Tuning a nanobody against the flagellar secretion chaperone FliS

The target, FliS: MAHASIKKYGQVRASSISEMTPYEQINLIFSNIIGRLAATKGFIERKEIEKKGENISACILLFGALQDALNFDIEQGSEISDNLLALYDYCQRTLTKANLNNDTAAIMEVSSIVKEIKEGWDNIPASERSPAV

The starting nanobody binder, numbered sequentially along its chain: QLQLVESGGGLVQAGGSMRLSCAASGFTDIRAMGWHRQAPGKQRELVAKINAVLINYDDSVKGRFTISRDNTKNTVYLQMNSLKVEDTAVYYCAALYSYNGKYSLYWGQGTQVTVSS

Computed backbone of the complex, before any changes:
């Protein structure tokens, strides 16, 4: 499941996402995570364990990819990057525990964190955006 | 032993094309790969990077350069079209890898790309 999702994601990026700015690519990822977490809350409430696990795993992979992108660009805001890396790591650890415990409050905590990051991201003026993100 | 083996590079006329490749070996978990370049008297700058979810290019090369990765071989390619004199630089392959929960960026030795007018 995770392997197939990674392949599909890579194919989409090679053919269509390459035309998007780094800002737009990151915003799409945040929106995807938020949507999956909302769905996960419902899957937990309806006891759809397989769908819950699939969506949590996808979010963990997406956070990992965000961390990888930050770590590749060593020339950008190292202090800000360290804070984001730690926050993404916290989200991953929290989702792992939430998956084990079916903890919808923890799911929504991660959703709130991503929404706050996305809100700050949406408000950055184009002239101030980092090209590395 | 960790290795990045770069190939390609050399002299090319403006408007021409060139393809760089970089094969990684000895890595247990490669998270991202890509290219930086350093022109004489300038700082090393990102050219292009690729991971499972993102492909990013420096604005100066977007539309002219294409990065791709063969996941089965841990090899990254940079197709450079419509080359300009200002693209002259040493191009460094880089791989982001994880070891003991720590992320480190490993660099190749670099390959010279010279674009003549």
């Amino acid at each position: 499941m995770a392997h197939a999702s990674i392949k599909k994601y890579g194919q989409v990026r090679a053919s269509s996402i390459s035309e998007m700015t780094p800002y737009e690519q990151i915003n799409l990822i945040f929106s995807n995570i938020i949507g999956r977490l909302a769905a996960t809350k419902g899957f937990i409430e309806r006891k759809e364990i397989e769908k819950k696990g699939e969506n949590i795993s996808a979010c963990i992979l997406l956070f990992g990819a965000l961390q990888d992108a930050l770590n590749f660009d060593i020339e950008q805001g190292s202090e800000i990057s360290d804070n984001l890396l730690a926050l993404y790591d916290y989200c991953q650890r929290t989702l792992t525990k939430a998956n084990l415990n079916n903890d919808t409050a923890a799911i929504m905590e991660v959703s709130s964190i991503v929404k706050e990051i996305k809100e700050g991201w949406d408000n950055i003026p184009a002239s101030e955006r980092s090209p590395a993100v | 032993q960790l290795q990045l083996v770069e190939s390609g590079g050399g002299l090319v006329q403006a408007g021409g094309s060139m393809r760089l490749s970089c094969a990684a070996s000895g890595f247990t978990d490669i998270r991202a790969m890509g290219w930086h370049r350093q022109a004489p008297g300038k700082q090393r700058e990102l050219v292009a990077k690729i991971n499972a979810v993102l492909i990013n290019y420096d604005d100066s090369v977007k539309g002219r350069f294409t990065i791709s990765r063969d996941n089965t071989k841990n090899t990254v390619y940079l197709q450079m079209n419509s080359l300009k004199v200002e693209d002259t630089a040493v191009y460094y392959c880089a791989a982001l890898y994880s070891y003991n929960g720590k992320y480190s960026l490993y660099w190749g030795q670099g390959t010279q790309v010279t674009v003549s007018s």

Every structure, gain, loss and tie described here is a computational estimate, not a measurement.

1. Binder Asn51 to Tyr plus Leu105 to Met: keep or toss? Result: Toss; predicted binding worsens. In the starting design, Asn51 in the CDR2 loop hydrogen-bonds to the backbone of target Ala65, and Leu105 in CDR3 rests against target Phe72. The variant cannot be placed reliably on FliS, and either swap could be responsible. The starting design remains the template, the best design so far and the base for the next step.

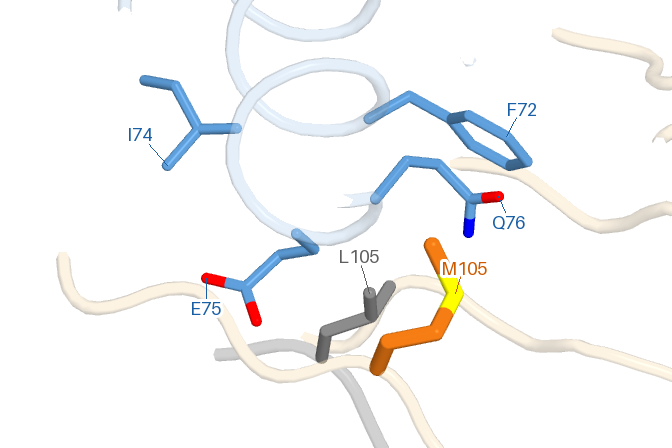
Leu105 to Met, with the old side chain in gray, the new one in orange, and target Phe72, Ile74, Glu75 and Gln76 in blue. Here and below, any dashes link polar atoms that lie close in one sampled model; the discussion ignores those that don't recur across predictions.

2. Would trading the template for the Val53 to Tyr variant improve our binder? Result: No, a predicted setback. Val53 in CDR2 nestles against target Ile29, Leu62 and Ala65, a hydrophobic patch formed by helices. With tyrosine, no dependable binding position emerges, perhaps because the large ring does not fit where valine sits.

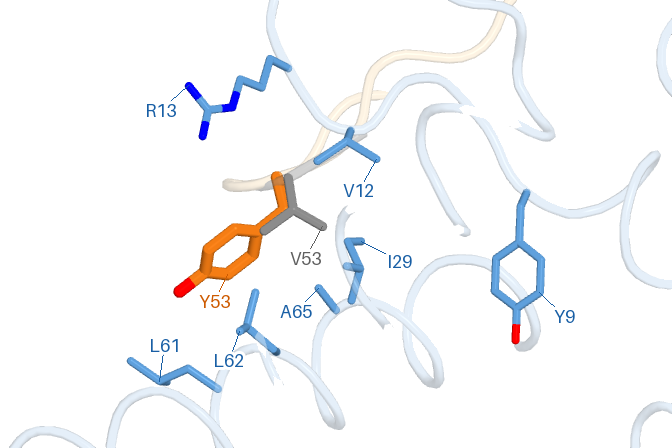
Val53 to Tyr, with target residues including Ile29, Leu61, Leu62 and Ala65.

3. If Arg31 to Tyr were the only difference from the template, would binding stay the same? Result: No, it is predicted to fall sharply. Arg31 in CDR1 lies against target Asp68 and forms a salt bridge with it. Tyrosine has no positive charge to offer that acid, which may be why the modelled complex becomes uncertain.

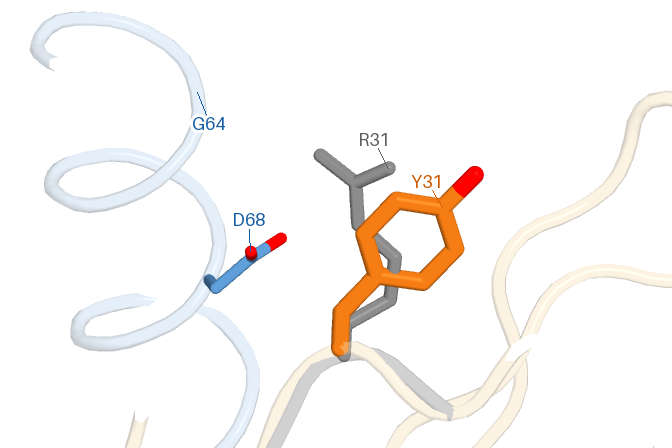
Arg31 to Tyr, laid onto the template's pose, with target Gly64 and Asp68.

4. Tyr99 to Leu: keep or toss? Result: Either; predicted binding is about the same. Neither side chain makes lasting contact with FliS from this CDR3 position, which fits the tie. Elsewhere, binder Trp107 picks up contact with target Glu75, to no evident benefit. The template keeps Tyr99.

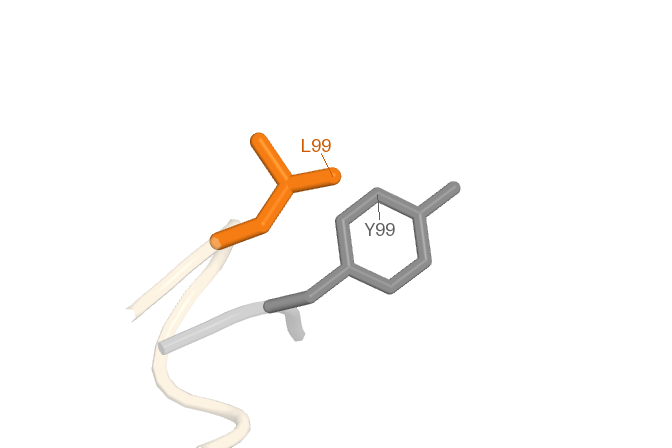
Tyr99 to Leu, with no target residue near enough to draw.

5. Would the Ile55 to Gln variant improve on the template? Result: Yes, a predicted improvement. This CDR2 position hydrogen-bonds to target Gln25 through its own backbone both before and after, so that bond does not explain the gain. The differences lie elsewhere: binder Ala32 and Leu96 now meet target Phe72, binder Leu46 and Ala94 leave it, and binder His36 gains a hydrogen bond to target Gln76. The benefit may therefore be indirect. Gln55 joins the template.

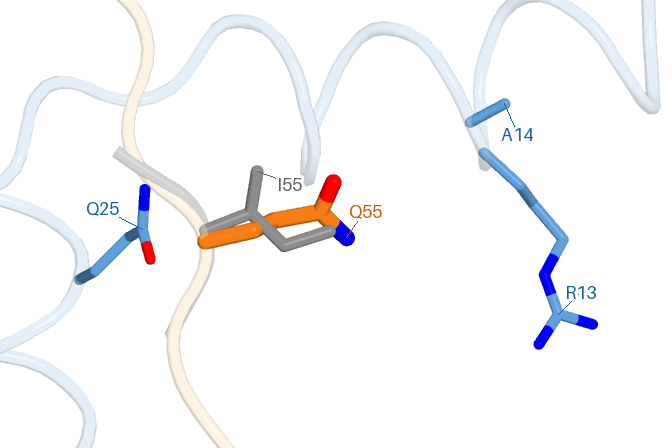
Ile55 to Gln, with target Arg13, Ala14 and Gln25.

6. If Tyr103 to Lys were the only change, would binding stay the same? Result: Yes, it is predicted to stay roughly level. Tyr103 in CDR3 leans on target Asn71, whereas lysine forms a salt bridge with target Asp68. The binder shifts, bringing its His36 and Arg44 against target Ile74, but among other changes His36 gives up its bond to target Gln76 and binder Leu96 leaves target Phe72. Gains and losses appear to cancel, and Tyr103 stays.

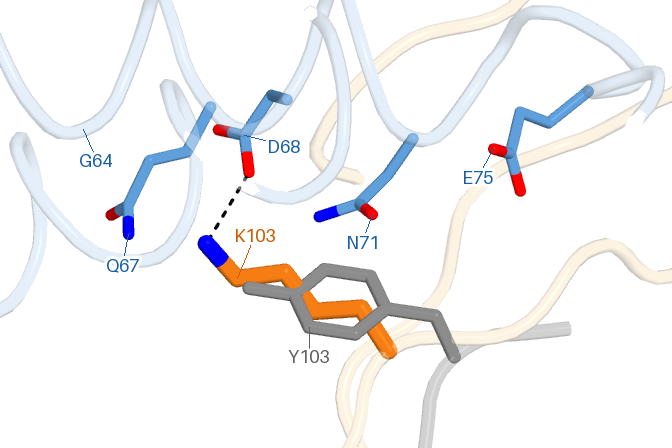
Tyr103 to Lys, with target residues including Gln67, Asp68 and Asn71.

7. Leu54 to Ile: keep or toss? Result: Either; computed binding hardly moves. Leu54 in CDR2 touches target Gln25 and Ile29, while isoleucine touches target Ile26, Ile29 and Leu66. This largely greasy surface seems to accept either shape of hydrophobic side chain. The template retains leucine.

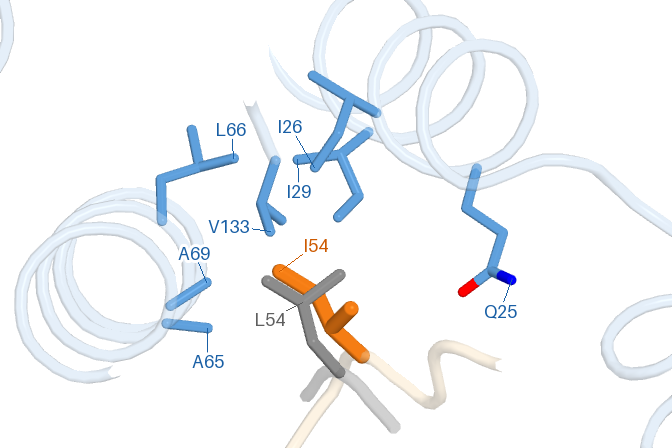
Leu54 to Ile, with target residues including Gln25, Ile26, Ile29 and Leu66.

8. Would switching to the Gly34 to Met variant give us a better binder? Result: No, a large predicted setback. Gly34 in CDR1 only grazes target Phe72, and the methionine variant finds no convincing seat on FliS. Glycine's lack of a side chain may be what leaves room for the target's ring, so a light contact need not mean a gap to fill.

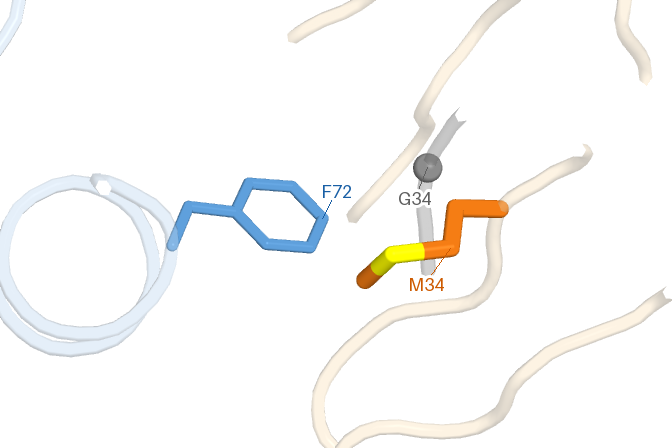
Gly34 to Met, beside target Phe72.

9. If Lys49 to Arg and Val53 to Met were the only differences, would binding stay the same? Result: No, it is predicted to decrease. In the template's CDR2, Lys49 lies along target Phe72 and forms a salt bridge with target Asp73, while Val53 touches target Ala65. The variant docks differently: Arg49 meets target Leu61 and hydrogen-bonds to target Gln67 and Gln92, and Met53 just brushes target Asp68. Either larger side chain might upset the original fit.

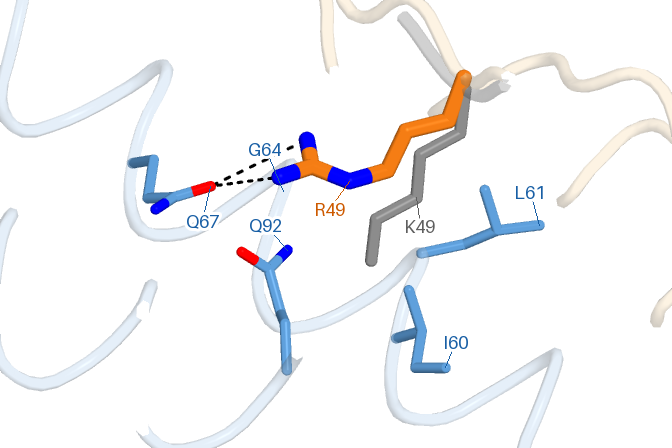
Lys49 to Arg, with the old binder laid onto the new pose near target Leu61, Gln67 and Gln92.

10. Val53 to Ile plus Leu105 to Val: keep or toss? Result: Toss; predicted binding is far worse. The template's Val53 contacts target Ala65, and its Leu105 spans target Phe72, Glu75 and Gln76. One swap adds a carbon and the other removes one, yet the binder's placement becomes unreliable. Shape seems to matter beyond greasiness, though this step cannot say at which position.

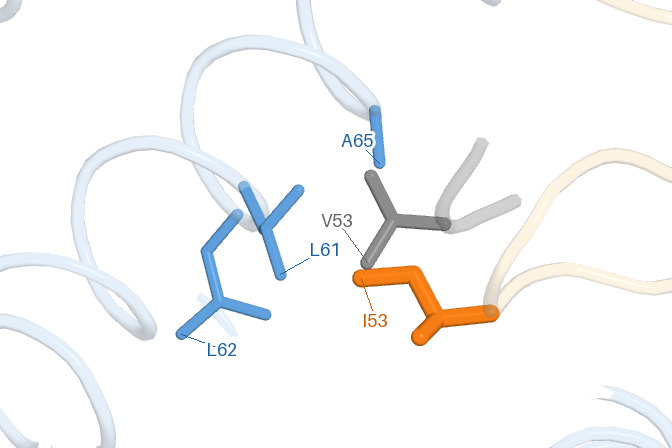
Val53 to Ile, with target Leu61, Leu62 and Ala65.

11. Would the Leu54 to Gln variant be an upgrade on the template? Result: No, a major setback in predicted binding. Leucine sits against target Gln25 and Ile29, while glutamine yields no trustworthy complex. Since isoleucine is tolerated here, the likely trouble is putting a polar amide against a mostly hydrophobic surface.

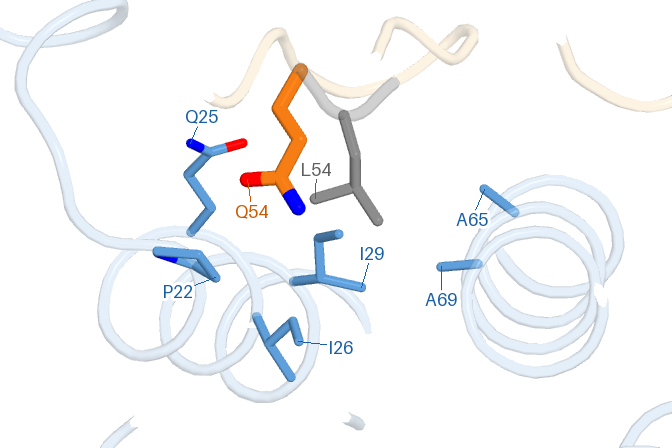
Leu54 to Gln, laid onto the template's pose, with target residues including Gln25, Ile26 and Ile29.

12. With Leu105 to His as the only swap, would binding hold steady? Result: No, it is expected to decrease. Leucine's packing against target Phe72, Glu75 and Gln76 gives way to a hydrogen bond with the backbone of target Asn71. The binder shifts, and although its Ala94 reaches target Phe72, its His36 loses target Gln76 and its Leu96 loses target Glu75. The new bond apparently fails to repay the lost packing.

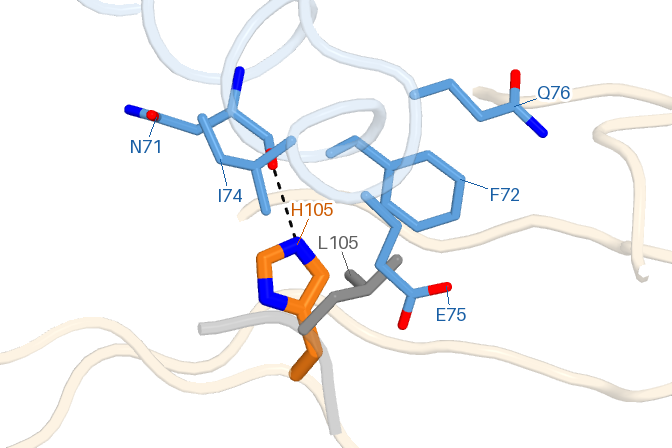
Leu105 to His, with target residues including Asn71, Phe72, Glu75 and Gln76.

13. Arg31 to Lys: keep or toss? Result: Toss; predicted binding worsens greatly. Lysine keeps the positive charge that pairs with target Asp68, yet the binder no longer settles into a credible position. With tyrosine also faring badly, this suggests that the site depends on arginine's reach and its flat guanidinium group, which can engage both oxygens of a carboxylate.

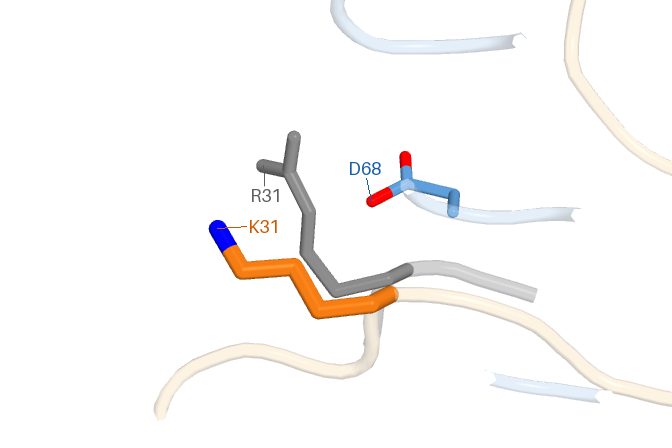
Arg31 to Lys, laid onto the template's pose, with target Asp68.

14. Would replacing the template with the Leu105 to Asn variant help? Result: No, a severe predicted setback. Leucine covers target Phe72, Glu75 and Gln76, but the asparagine complex is too uncertain for its contacts to be read. As with histidine, a polar side chain is probably a poor substitute beside the target's aromatic ring.

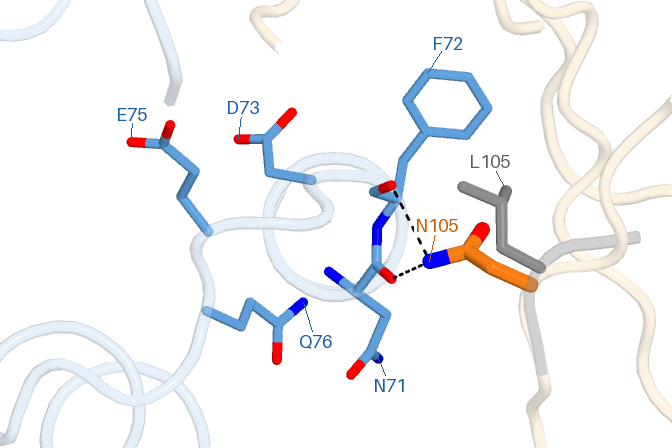
Leu105 to Asn, with target residues including Phe72, Glu75 and Gln76.

15. If Ala52 to Val and Ser98 to Arg were the only differences, would binding stay the same? Result: No, it is predicted to increase greatly. Ala52 in CDR2 has no stable contact, whereas valine reaches target Leu61, although neighbouring binder Val53 lets go of target Ala65. Position 98 in CDR3 makes no persistent contact as serine or arginine. The added hydrophobic packing may help, as may extra positive charge facing an acidic stretch of FliS, but neither swap is tested alone. Both enter the template.

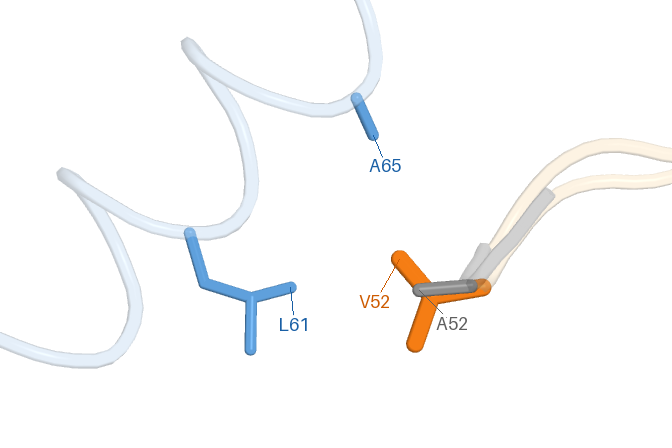
Ala52 to Val, with target Leu61 and Ala65.

16. Lys49 to Tyr: keep or toss? Result: Toss; computed binding is much worse. Lysine suits this spot, with a hydrocarbon stem for target Phe72 and a charged tip for target Asp73. Tyrosine is bulkier and cannot make the salt bridge, which may explain why the variant has no well-defined docking position.

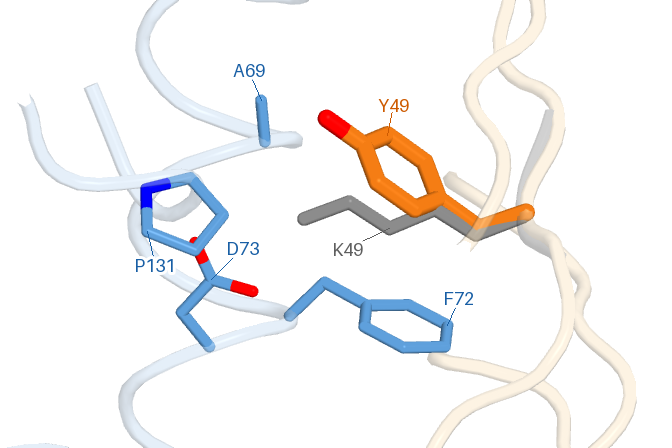
Lys49 to Tyr, laid onto the template's pose, with target Ala69, Phe72, Asp73 and Pro131.

17. Would the Leu105 to Ile variant improve on the template? Result: No, a predicted setback. Isoleucine touches target Phe72, Glu75 and Gln76 just as leucine does, so its own contacts do not explain the drop. Elsewhere, binder His36 loses its packing against target Phe72, while binder Tyr103 gains packing against target Asp68. Branching closer to the backbone may subtly disturb the fit around the ring.

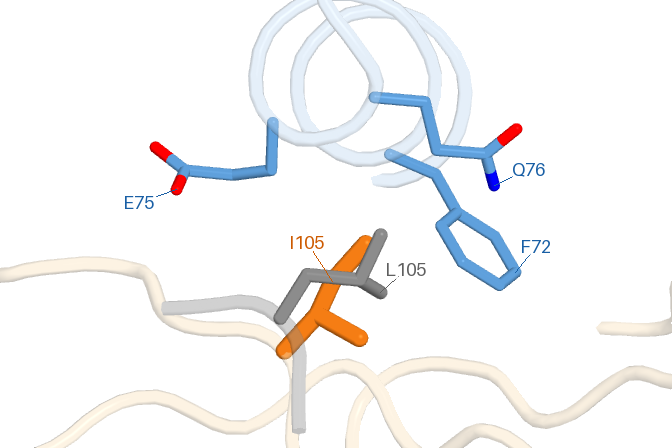
Leu105 to Ile, with target Phe72, Glu75 and Gln76.

18. With Lys49 to Arg and Tyr57 to Gly as the only swaps, would binding stay the same? Result: No, it is predicted to drop steeply. In CDR2, Lys49 engages target Phe72 and Asp73, and Tyr57 rests on target Ser18. The variant cannot be positioned with any certainty. Arginine may fit poorly, and glycine removes a ring while loosening the backbone, but their effects cannot be separated.

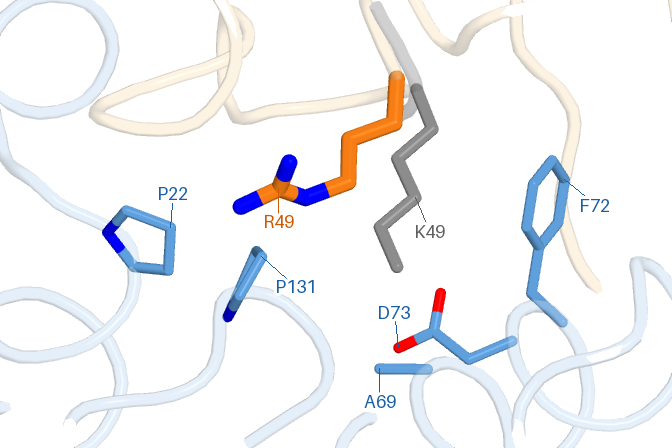
Lys49 to Arg, laid onto the template's pose, with target residues including Ala69, Phe72 and Asp73.

The best design overall is the template from step 15, carrying Ala52 to Val, Ile55 to Gln and Ser98 to Arg. Its predicted binding is far better than that of the starting design, though confidence in the modelled interface is only moderate.

Its sequence: QLQLVESGGGLVQAGGSMRLSCAASGFTDIRAMGWHRQAPGKQRELVAKINVVLQNYDDSVKGRFTISRDNTKNTVYLQMNSLKVEDTAVYYCAALYRYNGKYSLYWGQGTQVTVSS

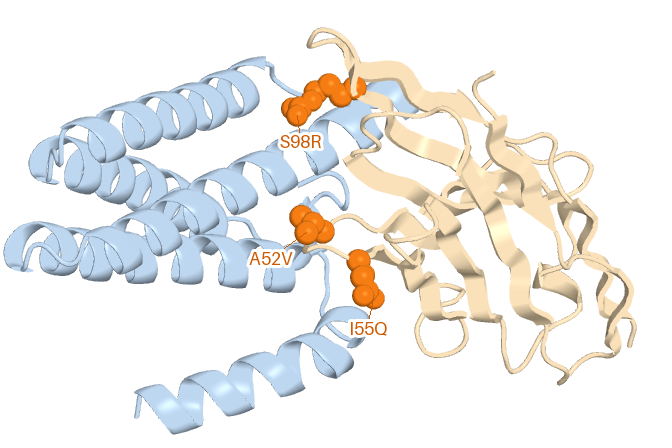
The whole final complex, with the target in pale blue, the binder in pale orange and the side chains that differ from the start as orange spheres.

So what does FliS want from a binder? The predictions favor a close fit around target Phe72, supplied by binder Ala32, His36, Lys49, Leu96 and Leu105, with Gly34 apparently leaving room. Leucine at 105 beats histidine, asparagine and even isoleucine. They also favor salt bridges from binder Arg31 to target Asp68 and from binder Lys49 to target Asp73. At position 31, positive charge alone does not appear to be enough.

In CDR2, the predictions favor modest hydrophobic side chains against target Ile29, Leu61 and Leu62: valine at 53, leucine or isoleucine at 54, and valine at 52, whose benefit is seen only together with Arg98. Glutamine is preferred over isoleucine at 55. They argue against bulk at 34, tyrosine at 31, 49 or 53, and polar replacements at 54 or 105. Here the predicted gains come from positions whose original side chains have no steady hold on FliS, so the favored approach is to preserve the established contacts and explore beside them.